Side-chain swaps in an antibody against a Fic family protein

The starting design was an antibody Fv whose heavy and light chain loops sat against a largely helical, acid-rich surface of a Fic family protein. All structures and binding outcomes described here came from computational prediction, and none was measured.

Target sequence: MINPFKTTKPADVETELDALLEKFQNKGVLSFEDIVEFHVCFERIHPFGDGNGRTGRMILFKQCLQNSHIPFVLLDRDRAFYLRGLKEWDFERNYLIDTLLTQQDIYASVCEQFDIFKDFGQKELSKNKIVDKND

Starting design: VH: QVQLQQPGAELVQPGTSVRLSCKASGYTYRRSIIHWVKQRPGQGLEWIGEILTRGGYTNYNEKFKTKATLTVDKSSSTAYMQLSSLTSEDSAVYYCTRKNPRDPEKYYWGQGTLVTVSA VL: DIQMTQSPASLSASVGETVTITCRASGNIESRFAWYQQKQGKSPQLLVYNADELADGVPSRFSGSESGTQYSLKINSLQPEDFGSYYCQHVYKNVYTFGSGTKLELK

Co-folded model of the target and the binder:
């Protein structure tokens, strides 16, 4: 995945990652916006070099589950919107938030079709219809 | 066609609150960003804030953070702005606008609600 | 906070003239910039987004441009319907800021 923004210098990574973790460590339940903010900061710090995007999205998924939000995965067709959303974060956060909520809606639709909310162990992401009538 | 329906006018007393509505028609509101804009007579435009109708996430102009409260009712496709502790400075036309993040060139404006605060 | 300084506040011109309205940002906003037209008694309408892209249905005599932190709206060969007020707008850190406006009047 092409990184759409400047990342933290290697010498500063540990310090900035510690600060990021401290910022969110003592919040109670994280809102969806909190989780997305963490994700953006994590991608900007870029602590894992190769594979940072996949690691960041795995953390995002886990944080959704831990905070009672429906999780999601990024579909290839929406990758351009996601990358734009990361770039736009300092200007218009809603590009990224809307993109991720769209992924969440898709994931929820798949889970609803298979009643998976009662059983979080199942994923069949490609079988659901994806109809976005919002625009 | 997306249309945003706003009441034409509201006459209110100082110190009270008013809730302005902005009803969308033509499309579902699920992925809309609704902005609110103030214009006093003969003056320019002021951005009040925005709300993402999916999830209710808001951002406010700091100037209006204690004056305005934005909400949305998904079932009726209606966005609301409540103005509190009204004074004559709140007398203005209030517009709502709709933006679709995926089509940034498509902006839709309501016709505005004239709020008049008088004793 | 990024401030916007819009100039001129008012401008008189004749049909057929070319006019330019400017907004200067106090910091870099990287083309997150729009222009709106408001005719008397009407709602504002989008003219230009992303600094230089025309909204649907806007005549080609309108153009937006960017140079550093200065943003310009140029109207070539003014028509009678072009008179009214013009506002720039930028967005930074989820805050949208309008310029103070330019009233374009028939000379």

Antibody residues carry the prefix H: or L: and are numbered sequentially along each chain, while target residues have no prefix. In the starting model, H:Arg31, H:Arg54, H:Arg102 and L:Arg32 formed salt bridges with acids spread across the site. H:Lys99, L:Val91 and L:Tyr96 converged on Glu92, and H:Ile33 and H:Leu52 lay against Asn94. H:Tyr57 covered a patch that included Ile97 and Leu101. The third light chain loop, CDR-L3, hydrogen bonded to the target's backbone around Phe91 and rested L:Tyr92 against that residue. This design served as the current lead until a variant surpassed it.

The first variant, L:V91R, left predicted affinity about the same. Valine had simply rested against Glu92, whereas arginine formed a salt bridge with it and also reached Phe91. However, L:Asn94 lost its backbone hydrogen bond to Phe91, the acidic H:Glu50 came close to Glu92, and H:Arg54 rearranged its contacts. These changes may have offset the new charge pair, and the swap was not kept.

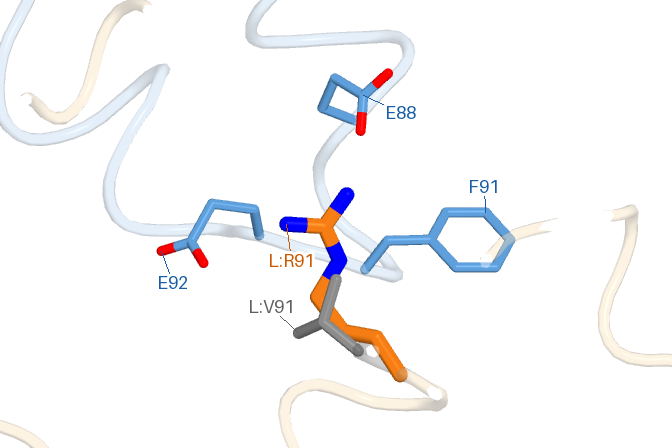
The L:V91R swap beside Glu88, Phe91 and Glu92, with the old side chain in gray, the new one in orange and target residues in blue. The close-ups each come from a single predicted structure, whose polar contacts are dashed; the text goes by what most predictions agree on, which may be fewer bonds.

Pairing H:R31Y with L:V91Y gave a variant that came out level with the current lead in the prediction. H:Arg31 had formed salt bridges with Asp98 and Asp132 and a hydrogen bond to Thr102, while its replacement only grazed Thr102. L:Tyr91 lay against Glu92 as valine had. Elsewhere, H:Leu52 met Asp98 and the backbone of H:Pro101 bonded to Arg84. The charge at H:31 therefore seemed dispensable, at least in this combination. Neither swap was retained.

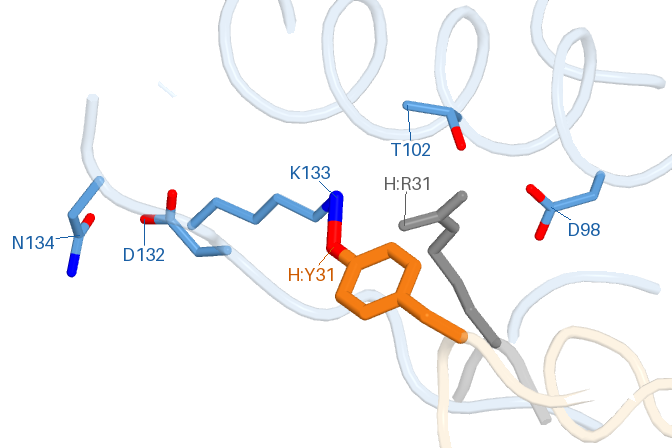
The H:R31Y swap, with Asp98, Thr102 and Asp132 among the surrounding target residues.

With H:R102K, the modelled interaction was essentially unchanged. Lysine preserved the contact with Phe81 but lost the salt bridge to Asp78. Both side chains have a long aliphatic stem that can lie on an aromatic ring, and the result suggested that the bridge itself added little. Arginine stayed.

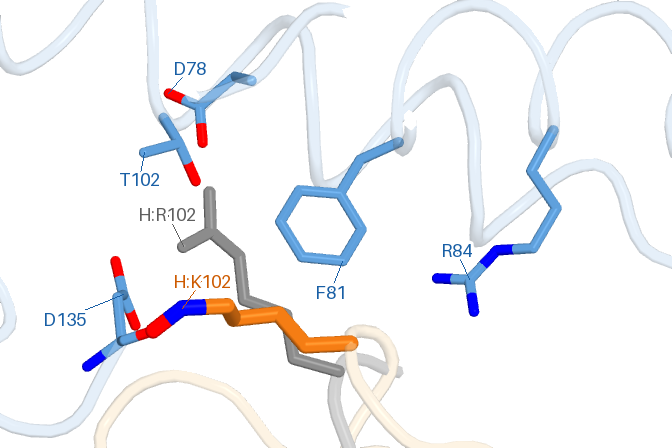
The H:R102K swap near Asp78, Phe81 and Arg84.

The variant carrying L:Y92A and L:K93P was predicted to bind far more weakly. L:Tyr92 had leaned on Phe91, and the backbone of L:Lys93 had hydrogen bonded to that of Asp90. The variant could not be placed reliably on the target, so its contacts were unknown. Alanine removes the aromatic ring, while proline removes a backbone hydrogen bond donor and restricts the loop's shape. Either could have unseated CDR-L3, and both were discarded.

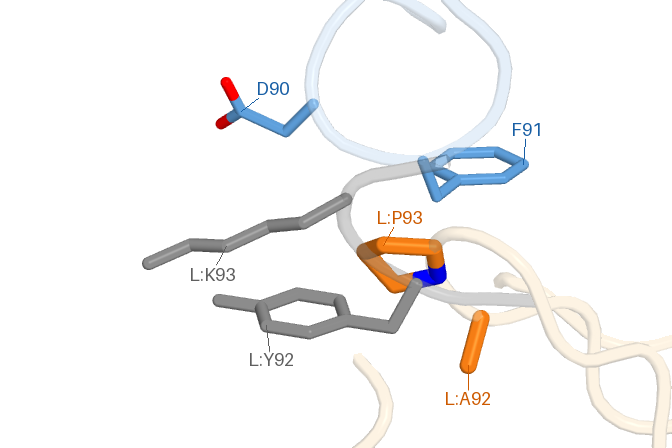
The L:Y92A and L:K93P swaps, shown with Asp90 and Phe91.

When H:R30Y and H:P101L were made together, predicted affinity increased. Position H:30 remained peripheral, exchanging a faint contact with Val131 for one with Thr102. H:Leu101 lay against Tyr95 and Asp98, the same partners that proline had. Meanwhile H:Arg54 lost its hydrogen bond to Gln104, and H:Tyr57 drew away from Phe32. The contacts did not explain the gain. Leucine may have filled the space better or relaxed the CDR-H3 backbone, but neither swap was tested alone. Both passed into the current lead.

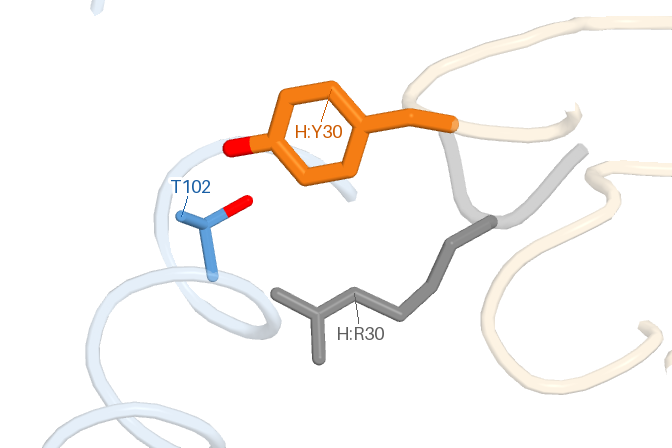
The H:R30Y swap near Thr102, with the old binder laid onto the new pose.

H:L52W was predicted to impair binding. Leucine had touched Asn94 and Asp98. Tryptophan kept those partners, added a hydrogen bond to Asn94 and spread onto Ile97 and Leu101, while nearby arginines gained polar contacts. Yet H:Tyr57 lost its hold on Ile97, which suggested that the bulky indole competed for surface already served by a neighbour. Despite its wider reach, tryptophan was dropped.

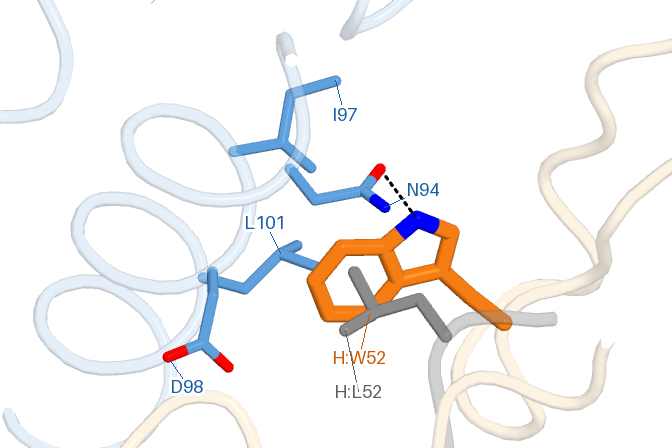
The H:L52W swap among Asn94, Ile97, Asp98 and Leu101 of the target.

The next variant, H:I33T, came out ahead in the prediction. Threonine sat against Asn94 just as isoleucine had, but the antibody shifted on the target and H:Arg102 lost its salt bridge to Asp78. No new contact accounted for the improvement. A smaller, more polar side chain may have suited the amide of Asn94 or allowed the loops to settle differently. This variant became the current lead.

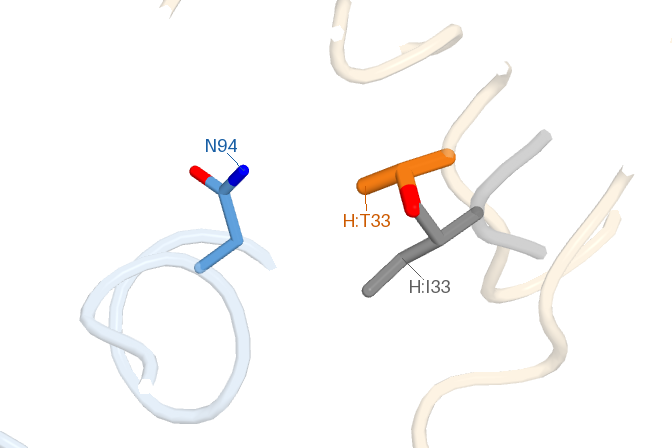
The H:I33T swap next to Asn94.

On introducing H:L52E, the modelled interaction got much weaker. Glutamate touched Asn94 and Asp98 as leucine had, but placed a negative charge beside the carboxylate of Asp98. The pose moved, bringing L:Arg32 near the similarly charged Lys87, and the return of the bridge between H:Arg102 and Asp78 did not compensate. Repulsion was a likely cause. Together with the tryptophan result, this pointed to a need for an uncharged side chain of moderate size at H:52, where leucine was retained.

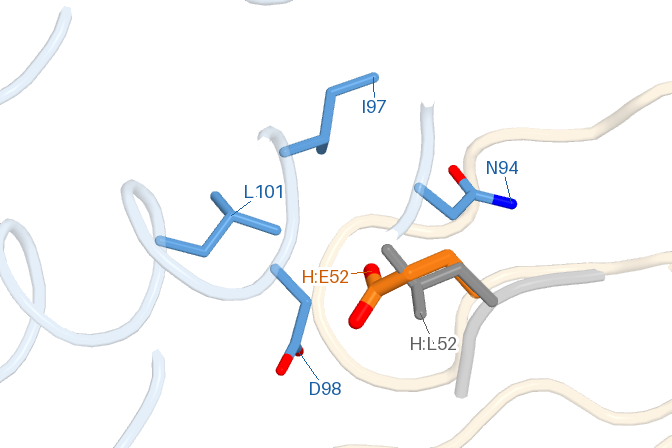
The H:L52E swap, shown with Asn94, Ile97, Asp98 and Leu101 of the target.

A variant combining H:R31S, L:F33L and L:Y96R was predicted to bind more tightly. By this stage H:Arg31 only brushed Asp98 and Thr102, and the much shorter serine made a hydrogen bond to Asp98. L:Tyr96 had lain against Glu92 and hydrogen bonded to it, whereas arginine formed a salt bridge, joining H:Lys99 at that carboxylate. Neither residue at L:33 touched the target consistently.

The antibody also resettled. H:Lys99 bonded to Tyr95, H:Arg102 recovered Asp78, and H:Leu101 gave up a contact with Asn94 while its backbone bonded to Arg84. Better matched partners for Glu92 and Asp98 offered a plausible explanation, although the credit could not be divided among the swaps. All three entered the current lead.

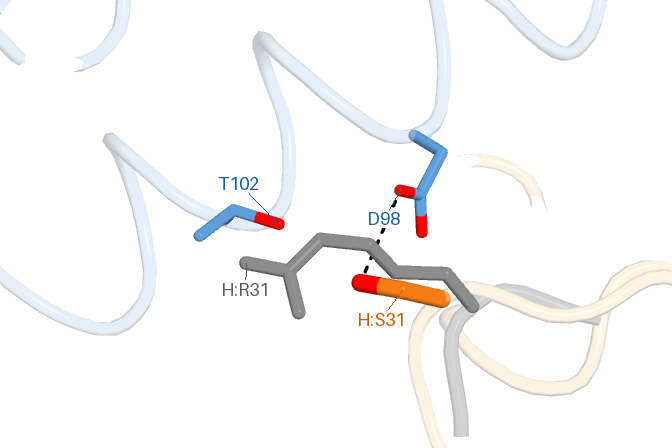
The H:R31S swap beside Asp98 and Thr102.

H:E105D made no appreciable difference to predicted affinity. This CDR-H3 position had no lasting contact with the target as either glutamate or aspartate, and the swap shortened the side chain without altering its charge. It was not carried forward.

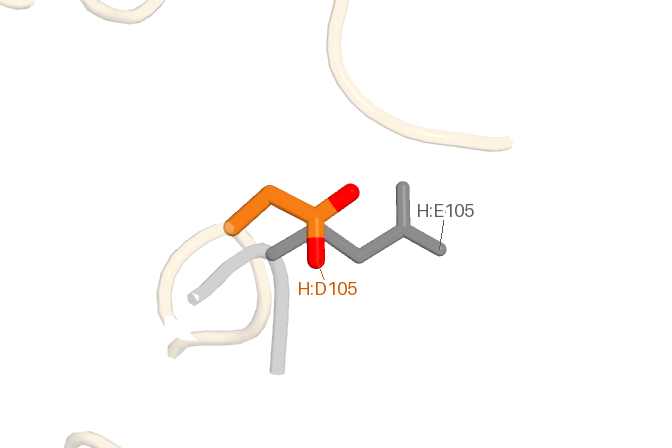
The H:E105D swap, with no target residue near enough to be drawn.

Combining H:I34V with H:E105D left the modelled interaction about as strong as that of the current lead. Position H:34 lay in CDR-H1, directly beside H:Thr33, but neither swapped position engaged the target steadily before or after. Conservative trimming at these sites appeared to be tolerated without benefit, and the current lead stood.

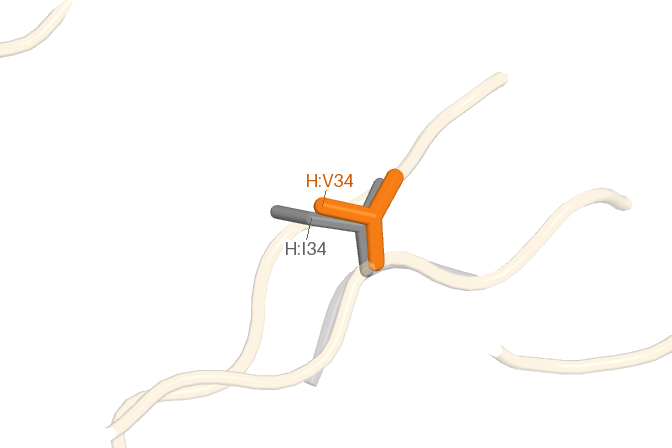
The H:I34V swap, with no target residue within drawing distance.

Predicted affinity decreased with the combination of H:R54L, L:N28S and L:R32D.

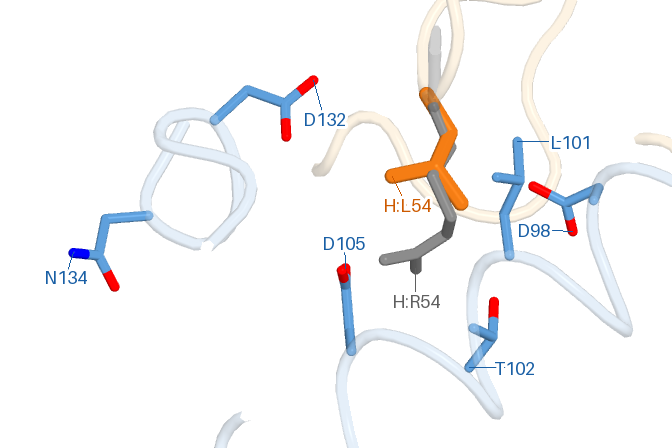
The H:R54L swap near Asp98, Leu101, Thr102 and Asp105 of the target.

The pair H:L101Y and L:E30K came out behind in the prediction. Tyrosine kept the backbone bond to Arg84 and the contact with Tyr95, but left Asp98 to lie against Asn94 and hydrogen bond to Glu92. H:Pro104 reached Tyr95, while H:Thr33 lost Asn94 and H:Glu50 approached the like charge of Glu92. L:Lys30 touched Phe91 as glutamate had. The larger ring may have crowded the region around Asn94, though the charge reversal at L:30 could also have contributed. Neither swap was kept.

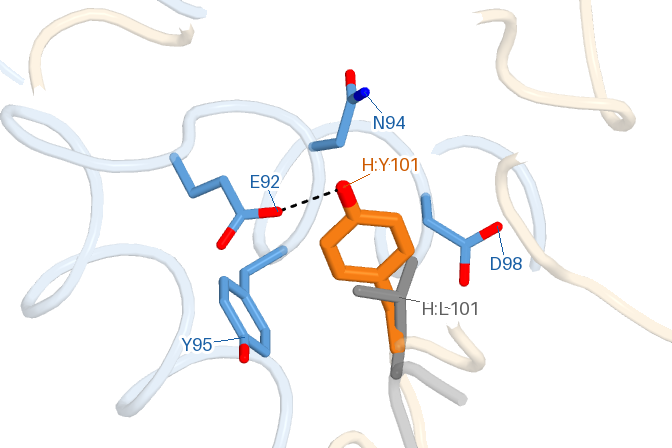
The H:L101Y swap among Glu92, Asn94, Tyr95 and Asp98.

H:R102L together with L:E30I was predicted to bind more weakly. Leucine kept Phe81 and added Tyr95 but could not pair with Asp78, and isoleucine preserved the contact with Phe91. The pose shifted, breaking the hydrogen bonds from H:Lys99 to Tyr95 and from H:Leu101 to Arg84, and bringing H:Glu50 near Glu92. Since lysine at H:102 had earlier given up Asp78 without penalty, this wider rearrangement seemed a likelier cause than the missing bridge alone. Either swap could have prompted it, and both were set aside.

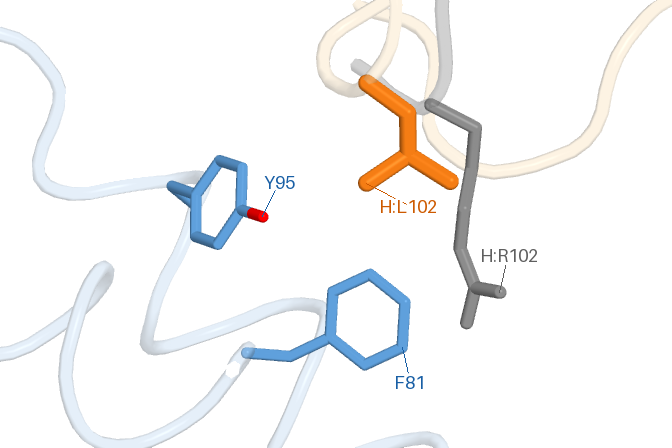
The H:R102L swap beside Phe81 and Tyr95, with the old binder laid onto the new pose.

H:G55Y was predicted to impair binding severely. Glycine had only skimmed the target's Leu101, whereas tyrosine lay against Leu101 and Asp105, hydrogen bonding to the backbone of the former and to the latter. H:Arg98 also gained a salt bridge to Asp135. However, both H:Thr33 and H:Leu52 lost Asn94, and H:Arg54 no longer rested against Thr102. Glycine's small size or backbone freedom may have been what allowed CDR-H2 to seat closely, and it stayed in place.

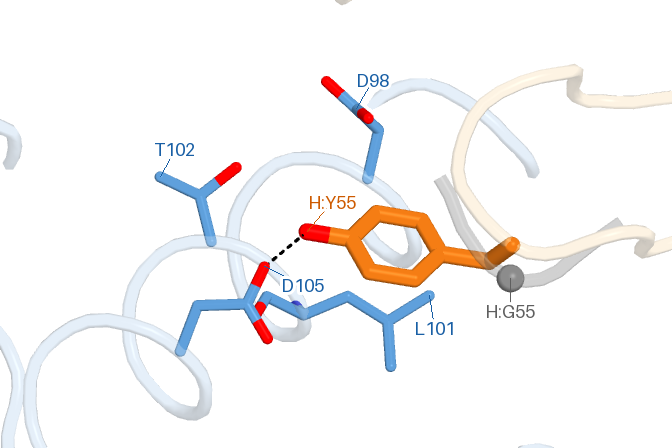
The H:G55Y swap, shown with Asp98, Leu101, Thr102 and Asp105 of the target.

The best design overall carried H:R30Y, H:R31S, H:I33T, H:P101L, L:F33L and L:Y96R. It was predicted to bind far more tightly than the starting design, and its interface was modelled with confidence.

Final design: VH: QVQLQQPGAELVQPGTSVRLSCKASGYTYYSSTIHWVKQRPGQGLEWIGEILTRGGYTNYNEKFKTKATLTVDKSSSTAYMQLSSLTSEDSAVYYCTRKNLRDPEKYYWGQGTLVTVSA VL: DIQMTQSPASLSASVGETVTITCRASGNIESRLAWYQQKQGKSPQLLVYNADELADGVPSRFSGSESGTQYSLKINSLQPEDFGSYYCQHVYKNVRTFGSGTKLELK

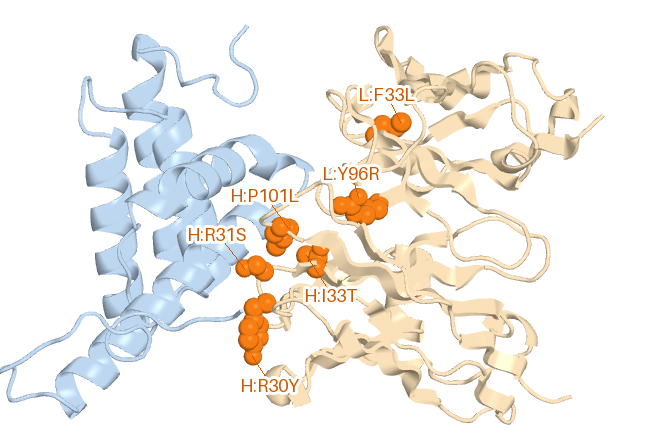
The whole final complex, with the target in pale blue, the binder in pale orange and the side chains that differ from the start as orange spheres.

Against this target, the predictions favored positive charges placed where they could pair directly with acids: H:Lys99 and L:Arg96 at Glu92, H:Arg54 at Asp98 and Asp105, and L:Arg32 at Glu88. The discarded variant with H:R54L, L:N28S and L:R32D lost the bridges to Asp98, Asp105 and Glu88, which probably explained its weaker predicted binding, although no single swap could be blamed. Charge was not useful everywhere. Another arginine at L:91 brought no gain, the bridge to Asp78 appeared optional, and a small hydrogen bonding serine sufficed at H:31.

Around Asn94, Tyr95 and Asp98, the predictions favored uncharged side chains of modest size, namely threonine at H:33 and leucine at H:52 and H:101, with glycine at H:55. H:Tyr57 supplied aromatic cover for Ile97 and Leu101, as L:Tyr92 did for Phe91, alongside the backbone hydrogen bonds of L:Lys93 and L:Asn94. The changes to avoid were an acid beside Asp98, disruption of that stretch of CDR-L3, and bulky rings at H:52, H:55 and possibly H:101, which made new contacts while their neighbours lost established ones.